# Reading a nanobody interface through its mutations

The target is a winged helix-turn-helix domain-containing protein from Actinomycetes: MSTPLSHTARILKLLKARGKVSNFELRKVAWRYPARILDLKKEGHRIRSVHDEGTRWFYIYEGHEDDEEELKKENN

The starting binder is a nanobody: QLQLVESGGGLVQAGGSMRLSCAASGSISGYVMGWHRQAPGKQRELVAAIYDTVTYYDDSVKGRFTISRDNTKNTVYLQMNSLKVEDTAVYYCARSLFRRSRAYYWGQGTQVTVSS

Co-folded model of the target and the binder:
Amino acid sequence: MSTPLSHTARILKLLKARGKVSNFELRKVAWRYPARILDLKKEGHRIRSVHDEGTRWFYIYEGHEDDEEELKKENN
Amino acid sequence: QLQLVESGGGLVQAGGSMRLSCAASGSISGYVMGWHRQAPGKQRELVAAIYDTVTYYDDSVKGRFTISRDNTKNTVYLQMNSLKVEDTAVYYCARSLFRRSRAYYWGQGTQVTVSS
């Protein structure tokens, strides 16, 4: 049973569409969003975290490792 | 090669509404689709984006503009309501793998002119 994968997918969609998402917004999607971020990183997604102020953090989506390889193929 | 063709632009009075369409020659499923605009003398800026059912809007258009898509027609829409003169620009459709990607496919653009 993999309810975390459903939350993981929703978080990925948010990151792709918006590019930069706060920890407060991620928490609304998944209670354990830090684990979901780690799962995404293990799957090859590049996500950078940046501390803003107090307890606010931003997560910035920077693509998937396969995306760059795909673009290089098109340019060959 | 993917082609994106915008349509629906034109002249409209302030307070009016307009709907833009972007027809893609290939699948838009699995991509971020977006509308950008460029006013004279300004840099192109993101207006709205959609990935699956998740949307993004620039603060200047939030509540007035709605992005949507029809994957079976490979078409993306931008419904623009309560138009302001400041919305005057060339509107471009774009496809990318994610919002902050540097690899974008662009349409030719469609002019939207809002008169007072």

The site includes a helical stretch of the target from Lys13 to Arg18, the loop residue Gly19, a strand from Ile60 to Gly63, and an acidic helix bearing Asp67, Glu70, Leu71 and Glu74. The nanobody's CDR2 loop lies along the first helix, while CDR3 reaches across the site. Numbering is sequential along each chain and follows no antibody scheme.

Every structure and binding outcome here comes from computation, not from experiment. Each round mutates the template, meaning the best nanobody so far.

## Tyr104→Ser

What happens when a CDR3 tyrosine shrinks to serine? Computed binding goes up, and Ser104 joins the template. The tyrosine has no steady partner, whereas serine forms a hydrogen bond to target Glu74. Both carry a hydroxyl, but the shorter side chain seems to place it better for this carboxylate.

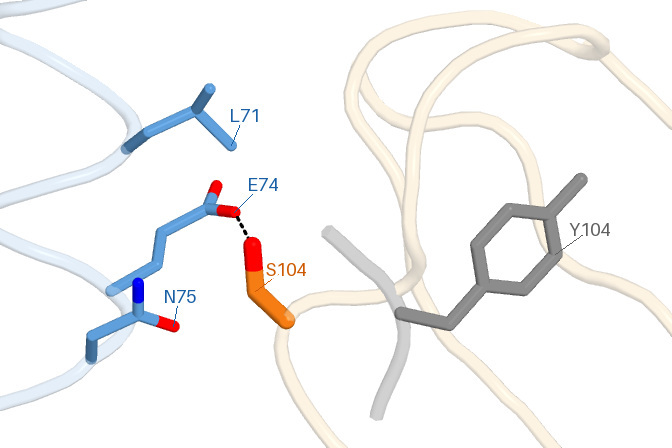
Tyr104→Ser, with the old side chain in gray, the new one in orange, and target Leu71, Glu74 and Asn75 in blue. These views use one predicted model apiece and draw its polar contacts as dashes; only those that persist from model to model count as bonds in the text.

## Arg99→Tyr

Can an aromatic ring replace this CDR3 arginine? Predicted binding is far weaker, so Arg99 stays. It makes a backbone-to-backbone hydrogen bond with target Lys16, lies against Ala17, Arg18 and Gly19, and bonds to the Arg18 backbone. The tyrosine variant cannot be placed reliably, perhaps because a rigid ring fits poorly where the chains run so close.

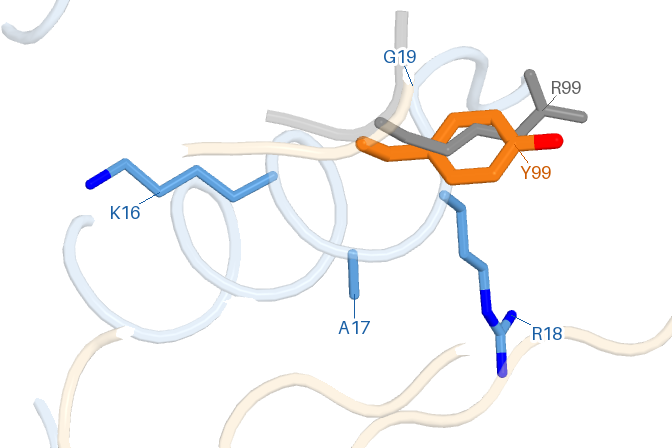
Arg99→Tyr beside target Lys16, Ala17, Arg18 and Gly19.

## Phe98→Leu

What about trading one hydrophobic residue for another next door? Computed binding drops sharply, and the template keeps Phe98. Its ring rests against target Lys16, Tyr61, Glu62 and Gly63, spanning helix and strand. Leucine leaves the binding position uncertain, suggesting that hydrophobicity alone is not enough.

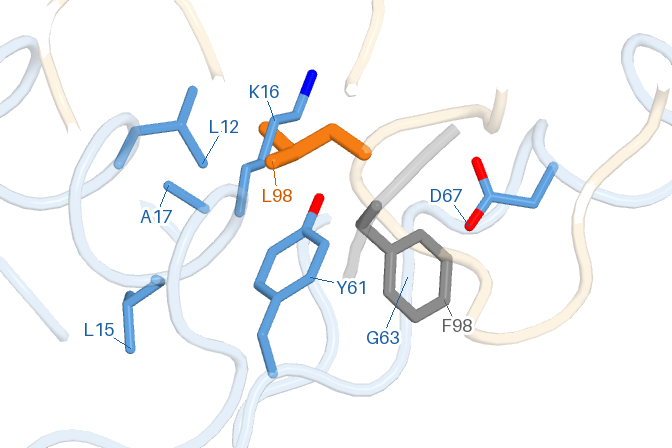
Phe98→Leu laid onto the template's pose, near target Lys16, Tyr61 and Gly63.

## Arg100→Ser

How does serine fare in place of arginine at CDR3 position 100? Predicted binding is weaker, and the mutation is dropped. Arg100 packs against target Gly19 and Ile60, despite sitting near the target's positively charged Arg48. Serine removes that like-charge pairing but only grazes Gly19. The lost packing apparently outweighs any relief from repulsion.

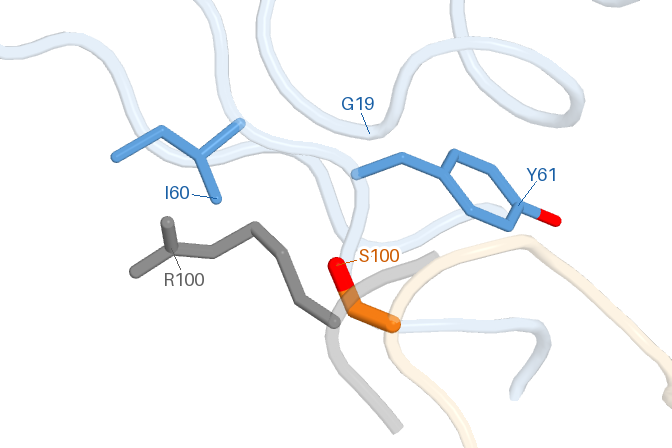
Arg100→Ser with target Gly19, Ile60 and Tyr61.

## Arg95→Asn

What does a neutral amide do at the start of CDR3? It sends computed binding far down, so Arg95 remains. The arginine forms a salt bridge with target Glu74, while the variant has no dependable bound arrangement. Asparagine probably lacks both the charge and the reach to take over.

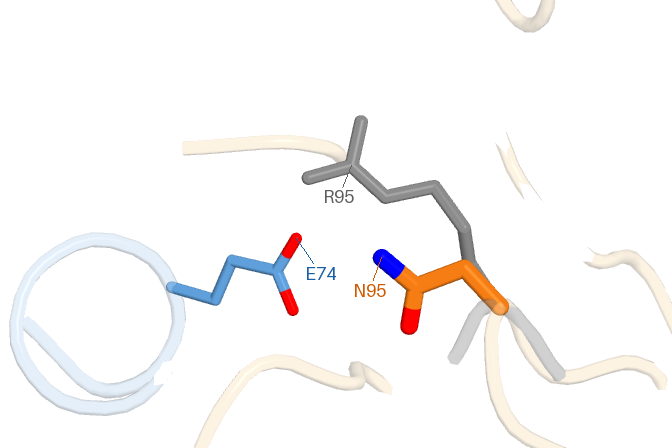
Arg95→Asn laid onto the template's pose, with target Glu74.

## Phe98→Asp

Does position 98 take to a negative charge? Predicted binding weakens, and the template is unchanged. Aspartate could in principle pair with target Lys16, but the model gives no trustworthy placement to support that. It gives up the ring and would bring an acid near target Glu62 and Asp67, either of which might hurt.

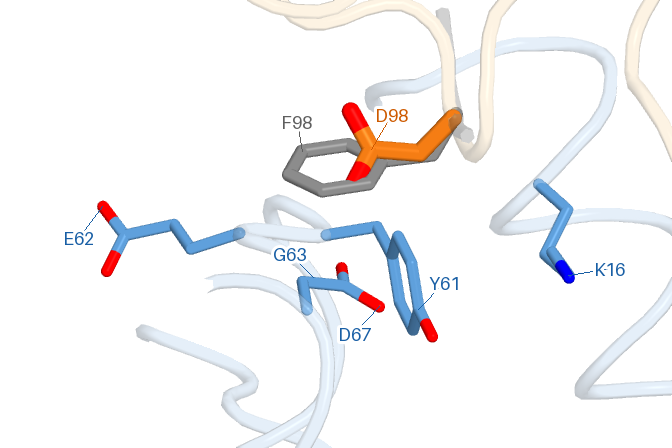
Phe98→Asp among target Lys16, Tyr61, Glu62, Gly63 and Asp67.

## Tyr31→Lys + Tyr105→Lys

What if two tyrosines, one in CDR1 and one in CDR3, become lysines? Computed binding goes down, and neither is kept. Both rings lean on target Glu74, with Tyr31 hydrogen-bonding to that residue and Tyr105 to its backbone. Lysines might seem natural partners for an acid, yet the variant's position is unresolved. This round alone cannot divide the blame.

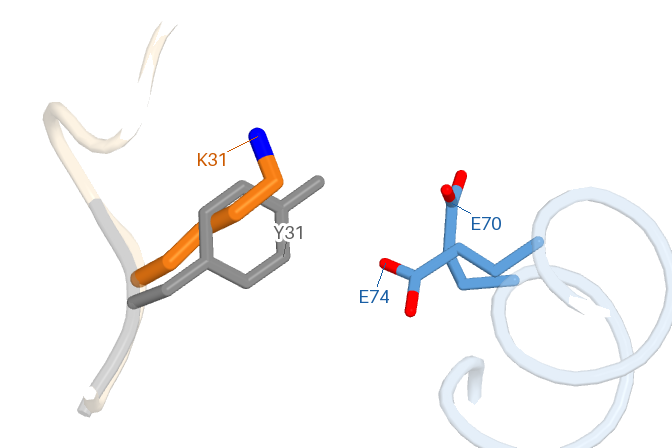
Tyr31→Lys from the double mutation, with target Glu70 and Glu74.

## Tyr31→Lys

And what does the CDR1 lysine do alone? Predicted binding is much weaker, so Tyr31 stays. No reliable complex emerges, and a flexible charge appears to be a poor substitute for the ring and hydroxyl at target Glu74. The loss is larger than with both lysines, hinting that Lys105 softens it, though the contacts do not show how.

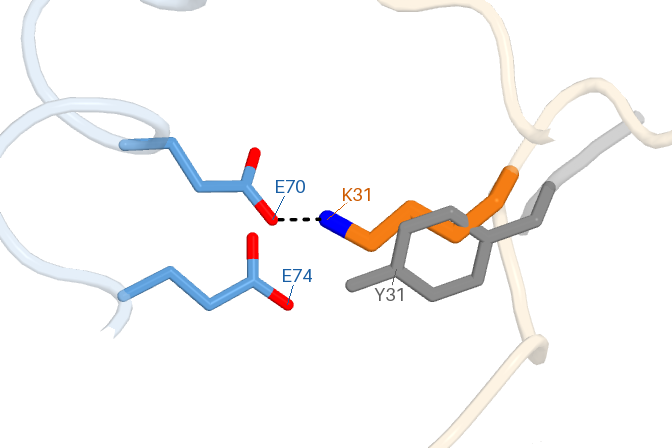
Tyr31→Lys alone, with target Glu70 and Glu74.

## Phe98→Met

Would flexible methionine suit position 98? Computed binding falls, and phenylalanine is retained. Methionine keeps the contacts with target Tyr61, Glu62 and Gly63 and adds Leu71, but loses Lys16. A flat ring may cover the space between Lys16 and the strand better than a slender chain does.

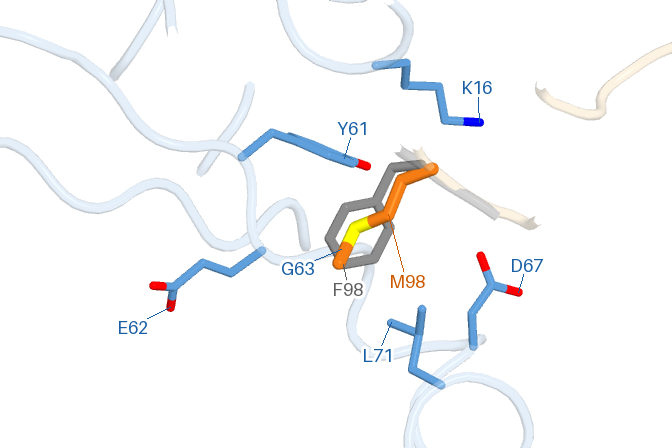
Phe98→Met near target Lys16, Tyr61, Glu62, Gly63 and Leu71.

## Phe98→Ala

What follows if the same side chain is cut to a methyl group? Predicted binding is weaker, leaving the template as it is. Of the ring's target partners, alanine reaches only Tyr61, so lost packing is the likely cost. The contacts do not explain why leucine fares worse than this much smaller residue.

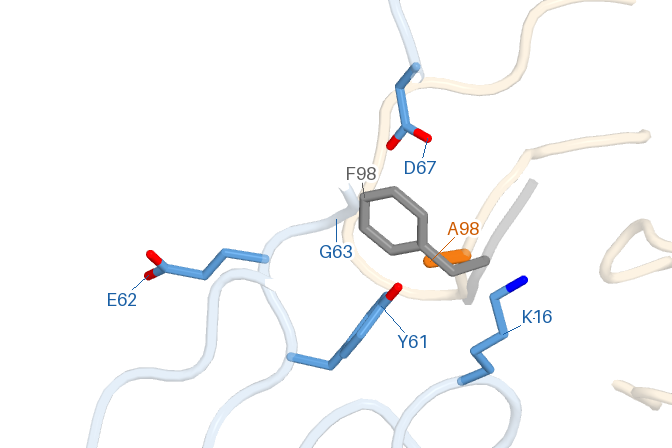
Phe98→Ala with target Lys16, Tyr61, Glu62, Gly63 and Asp67.

## Leu97→Tyr

How does CDR3 respond to a larger residue at position 97? Computed binding falls steeply, and Leu97 stays. Leucine nestles against Asp67, Glu70 and Leu71, on neighbouring turns of the target's acidic helix. With tyrosine the model settles on no convincing pose, possibly because the longer, stiffer side chain crowds that helix.

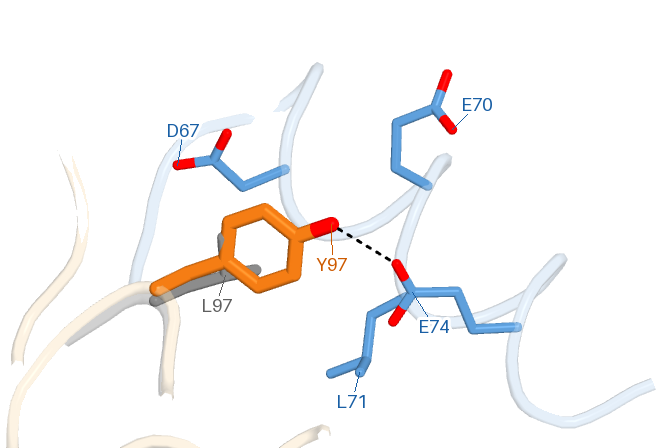
Leu97→Tyr beside target Asp67, Glu70, Leu71 and Glu74.

## Leu97→Pro + Phe98→Leu

What comes of pairing proline at 97 with leucine at 98? Predicted binding is far weaker, and both mutations are discarded. The original pair touches both target helices and the strand, whereas the new pair's contacts cannot be assigned. Proline may distort the loop, but Phe98→Leu causes a large loss by itself, so proline's share is unknown.

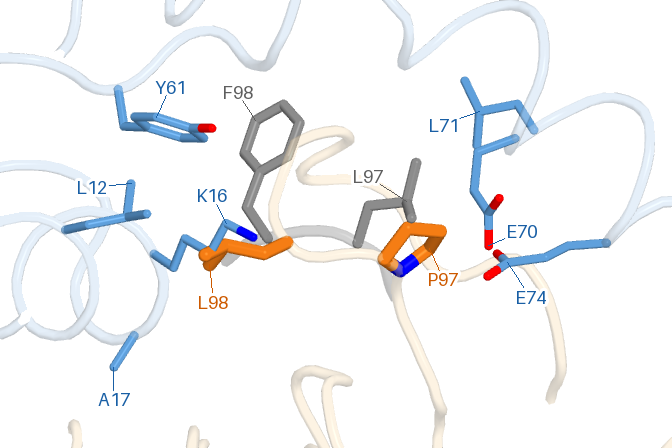
Leu97→Pro + Phe98→Leu laid onto the template's pose, near target Lys16, Tyr61, Glu70 and Leu71.

## Arg99→Val

Can a short, branched side chain serve at position 99? Predicted binding is stronger, and Val99 enters the template. Valine preserves the backbone hydrogen bond with target Lys16 and packs against Lys16, Ala17 and Arg18, giving up the Gly19 contact and the bond to Arg18. Elsewhere, binder Tyr51 gains a hydrogen bond to target Lys16, and binder Arg100 is no longer close to target Arg48. A compact, neutral residue plausibly suits this positive patch better than arginine's charge or tyrosine's bulk.

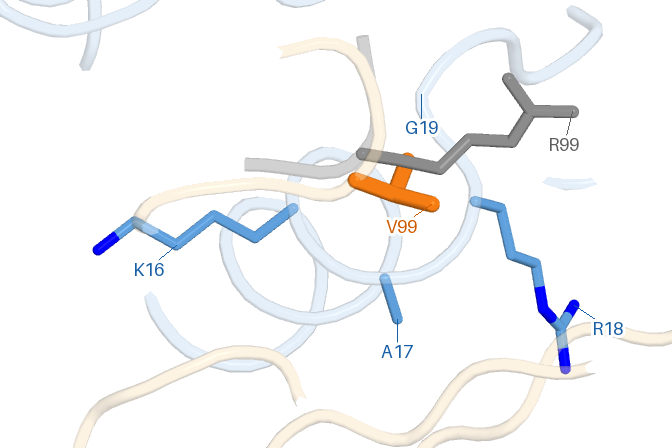
Arg99→Val against target Lys16, Ala17, Arg18 and Gly19.

## Arg102→Gly + Ala103→Trp

What if one CDR3 residue shrinks while its neighbour grows? Computed binding rises, and both mutations carry forward. Arg102 packs against target Asn75, which glycine merely brushes, and neither alanine nor tryptophan at 103 holds a steady target contact. Binder Arg95 regains its salt bridge with target Glu74, while binder Arg100 again lies near target Arg48. The loop may be settling differently, but neither mutation can be credited alone.

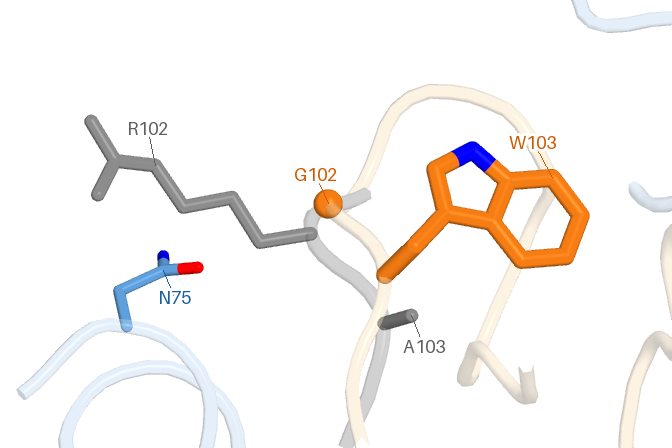
Arg102→Gly + Ala103→Trp with target Asn75.

## Gly102→Ser

Does it matter if that new glycine becomes serine? Predicted binding strengthens, and the template takes Ser102. A glancing contact with target Asn75 gives way to an equally faint one with Leu71, which hardly explains the gain. Serine allows less backbone freedom than glycine and may steady the loop.

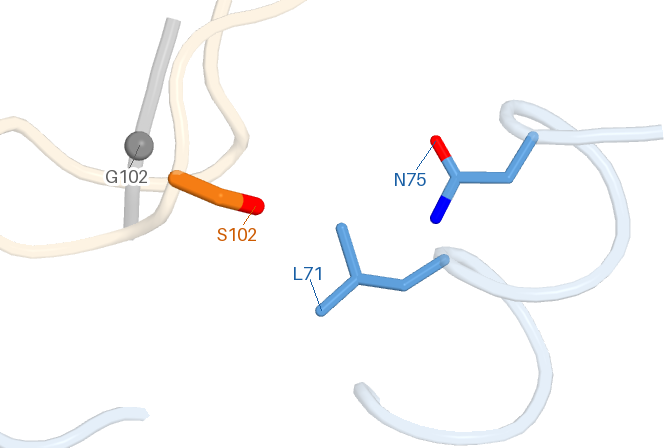
Gly102→Ser near target Leu71 and Asn75.

## Val99→Tyr + Ser102→Gly

How does this template handle tyrosine at 99 with glycine back at 102? Computed binding goes down a long way, so Val99 and Ser102 remain. Valine lies against target Lys16 through Arg18 and serine skims Leu71, but the variant cannot be positioned with confidence. Glycine undoes the previous gain, and tyrosine probably adds to the loss, given its earlier result.

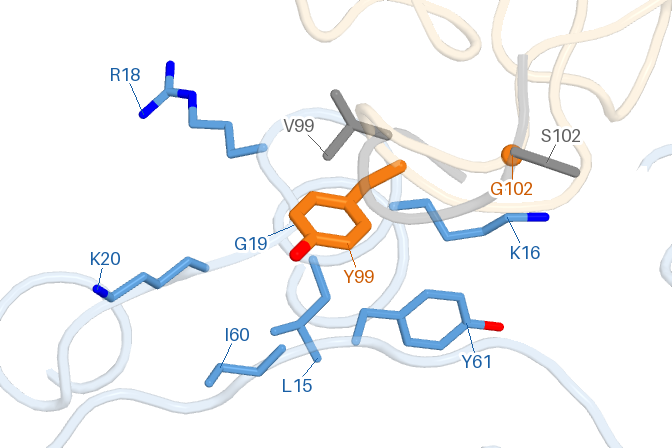
Val99→Tyr + Ser102→Gly, with target residues including Lys16, Arg18, Gly19 and Tyr61.

## Phe98→Leu

Does leucine at 98 behave differently now that the surrounding loop has changed? Predicted binding is again far weaker, and Phe98 stays. The ring still meets target Lys16, Tyr61, Glu62 and Gly63, and leucine again leaves the pose in doubt. The same result in two templates suggests that the preference belongs to this patch of the target.

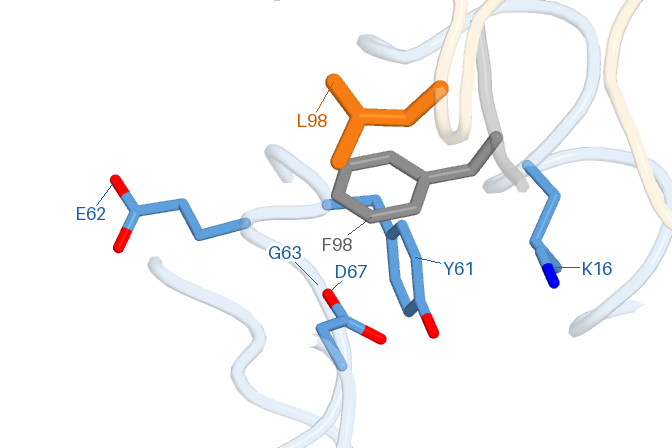
Phe98→Leu shown with target Lys16, Tyr61, Glu62, Gly63 and Asp67.

## The design with Arg99→Val + Arg102→Ser + Ala103→Trp + Tyr104→Ser

The best design overall is the template produced by Gly102→Ser. Its predicted binding is far stronger than that of the starting nanobody, and its interface is modelled with confidence.

Its sequence is: QLQLVESGGGLVQAGGSMRLSCAASGSISGYVMGWHRQAPGKQRELVAAIYDTVTYYDDSVKGRFTISRDNTKNTVYLQMNSLKVEDTAVYYCARSLFVRSSWSYWGQGTQVTVSS

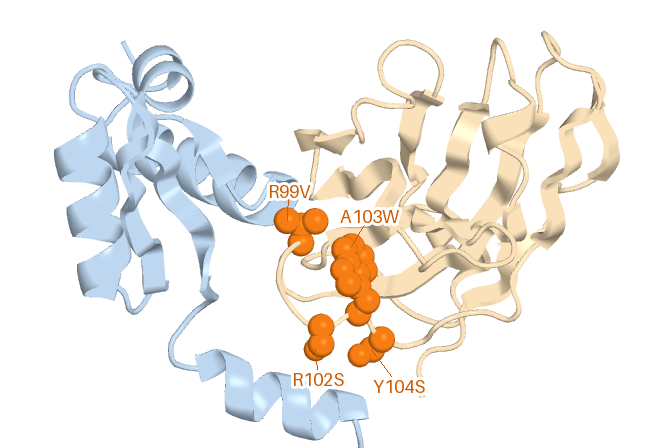
The whole final complex, with the target in pale blue, the binder in pale orange, and side chains that differ from the start as orange spheres.

## What does this target want from a binder?

The predictions favor a closely fitted CDR3 core: leucine at 97 against the target's acidic helix, phenylalanine at 98 between target Lys16 and the strand, compact valine at 99 where the backbones meet, and a long arginine at 100 reaching target Gly19 and Ile60.

Along the acidic helix, they favor binder Arg95, which pairs with target Glu74, and Tyr31, which hydrogen-bonds to target Glu70 in the final model. Binder Tyr105 also rests on Glu74. Serines are favored at 102 and 104, although neither holds a steady contact in the final complex, and Trp103 is never tested alone.

In CDR2, Tyr51, Val54 and Tyr56 pack along the target's Lys13 to Arg18 stretch. Binder Asp52 forms a salt bridge with target Lys13, and the backbone of binder Thr55 bonds to target Arg18. No round varies these positions, so their importance is inferred from the structure alone.

The predictions disfavor tyrosine at 97 or 99, lysine at 31, asparagine at 95, serine at 100, and every replacement tried for Phe98. Across this site, they suggest choosing a side chain for its shape and reach as well as for its charge or hydrophobicity.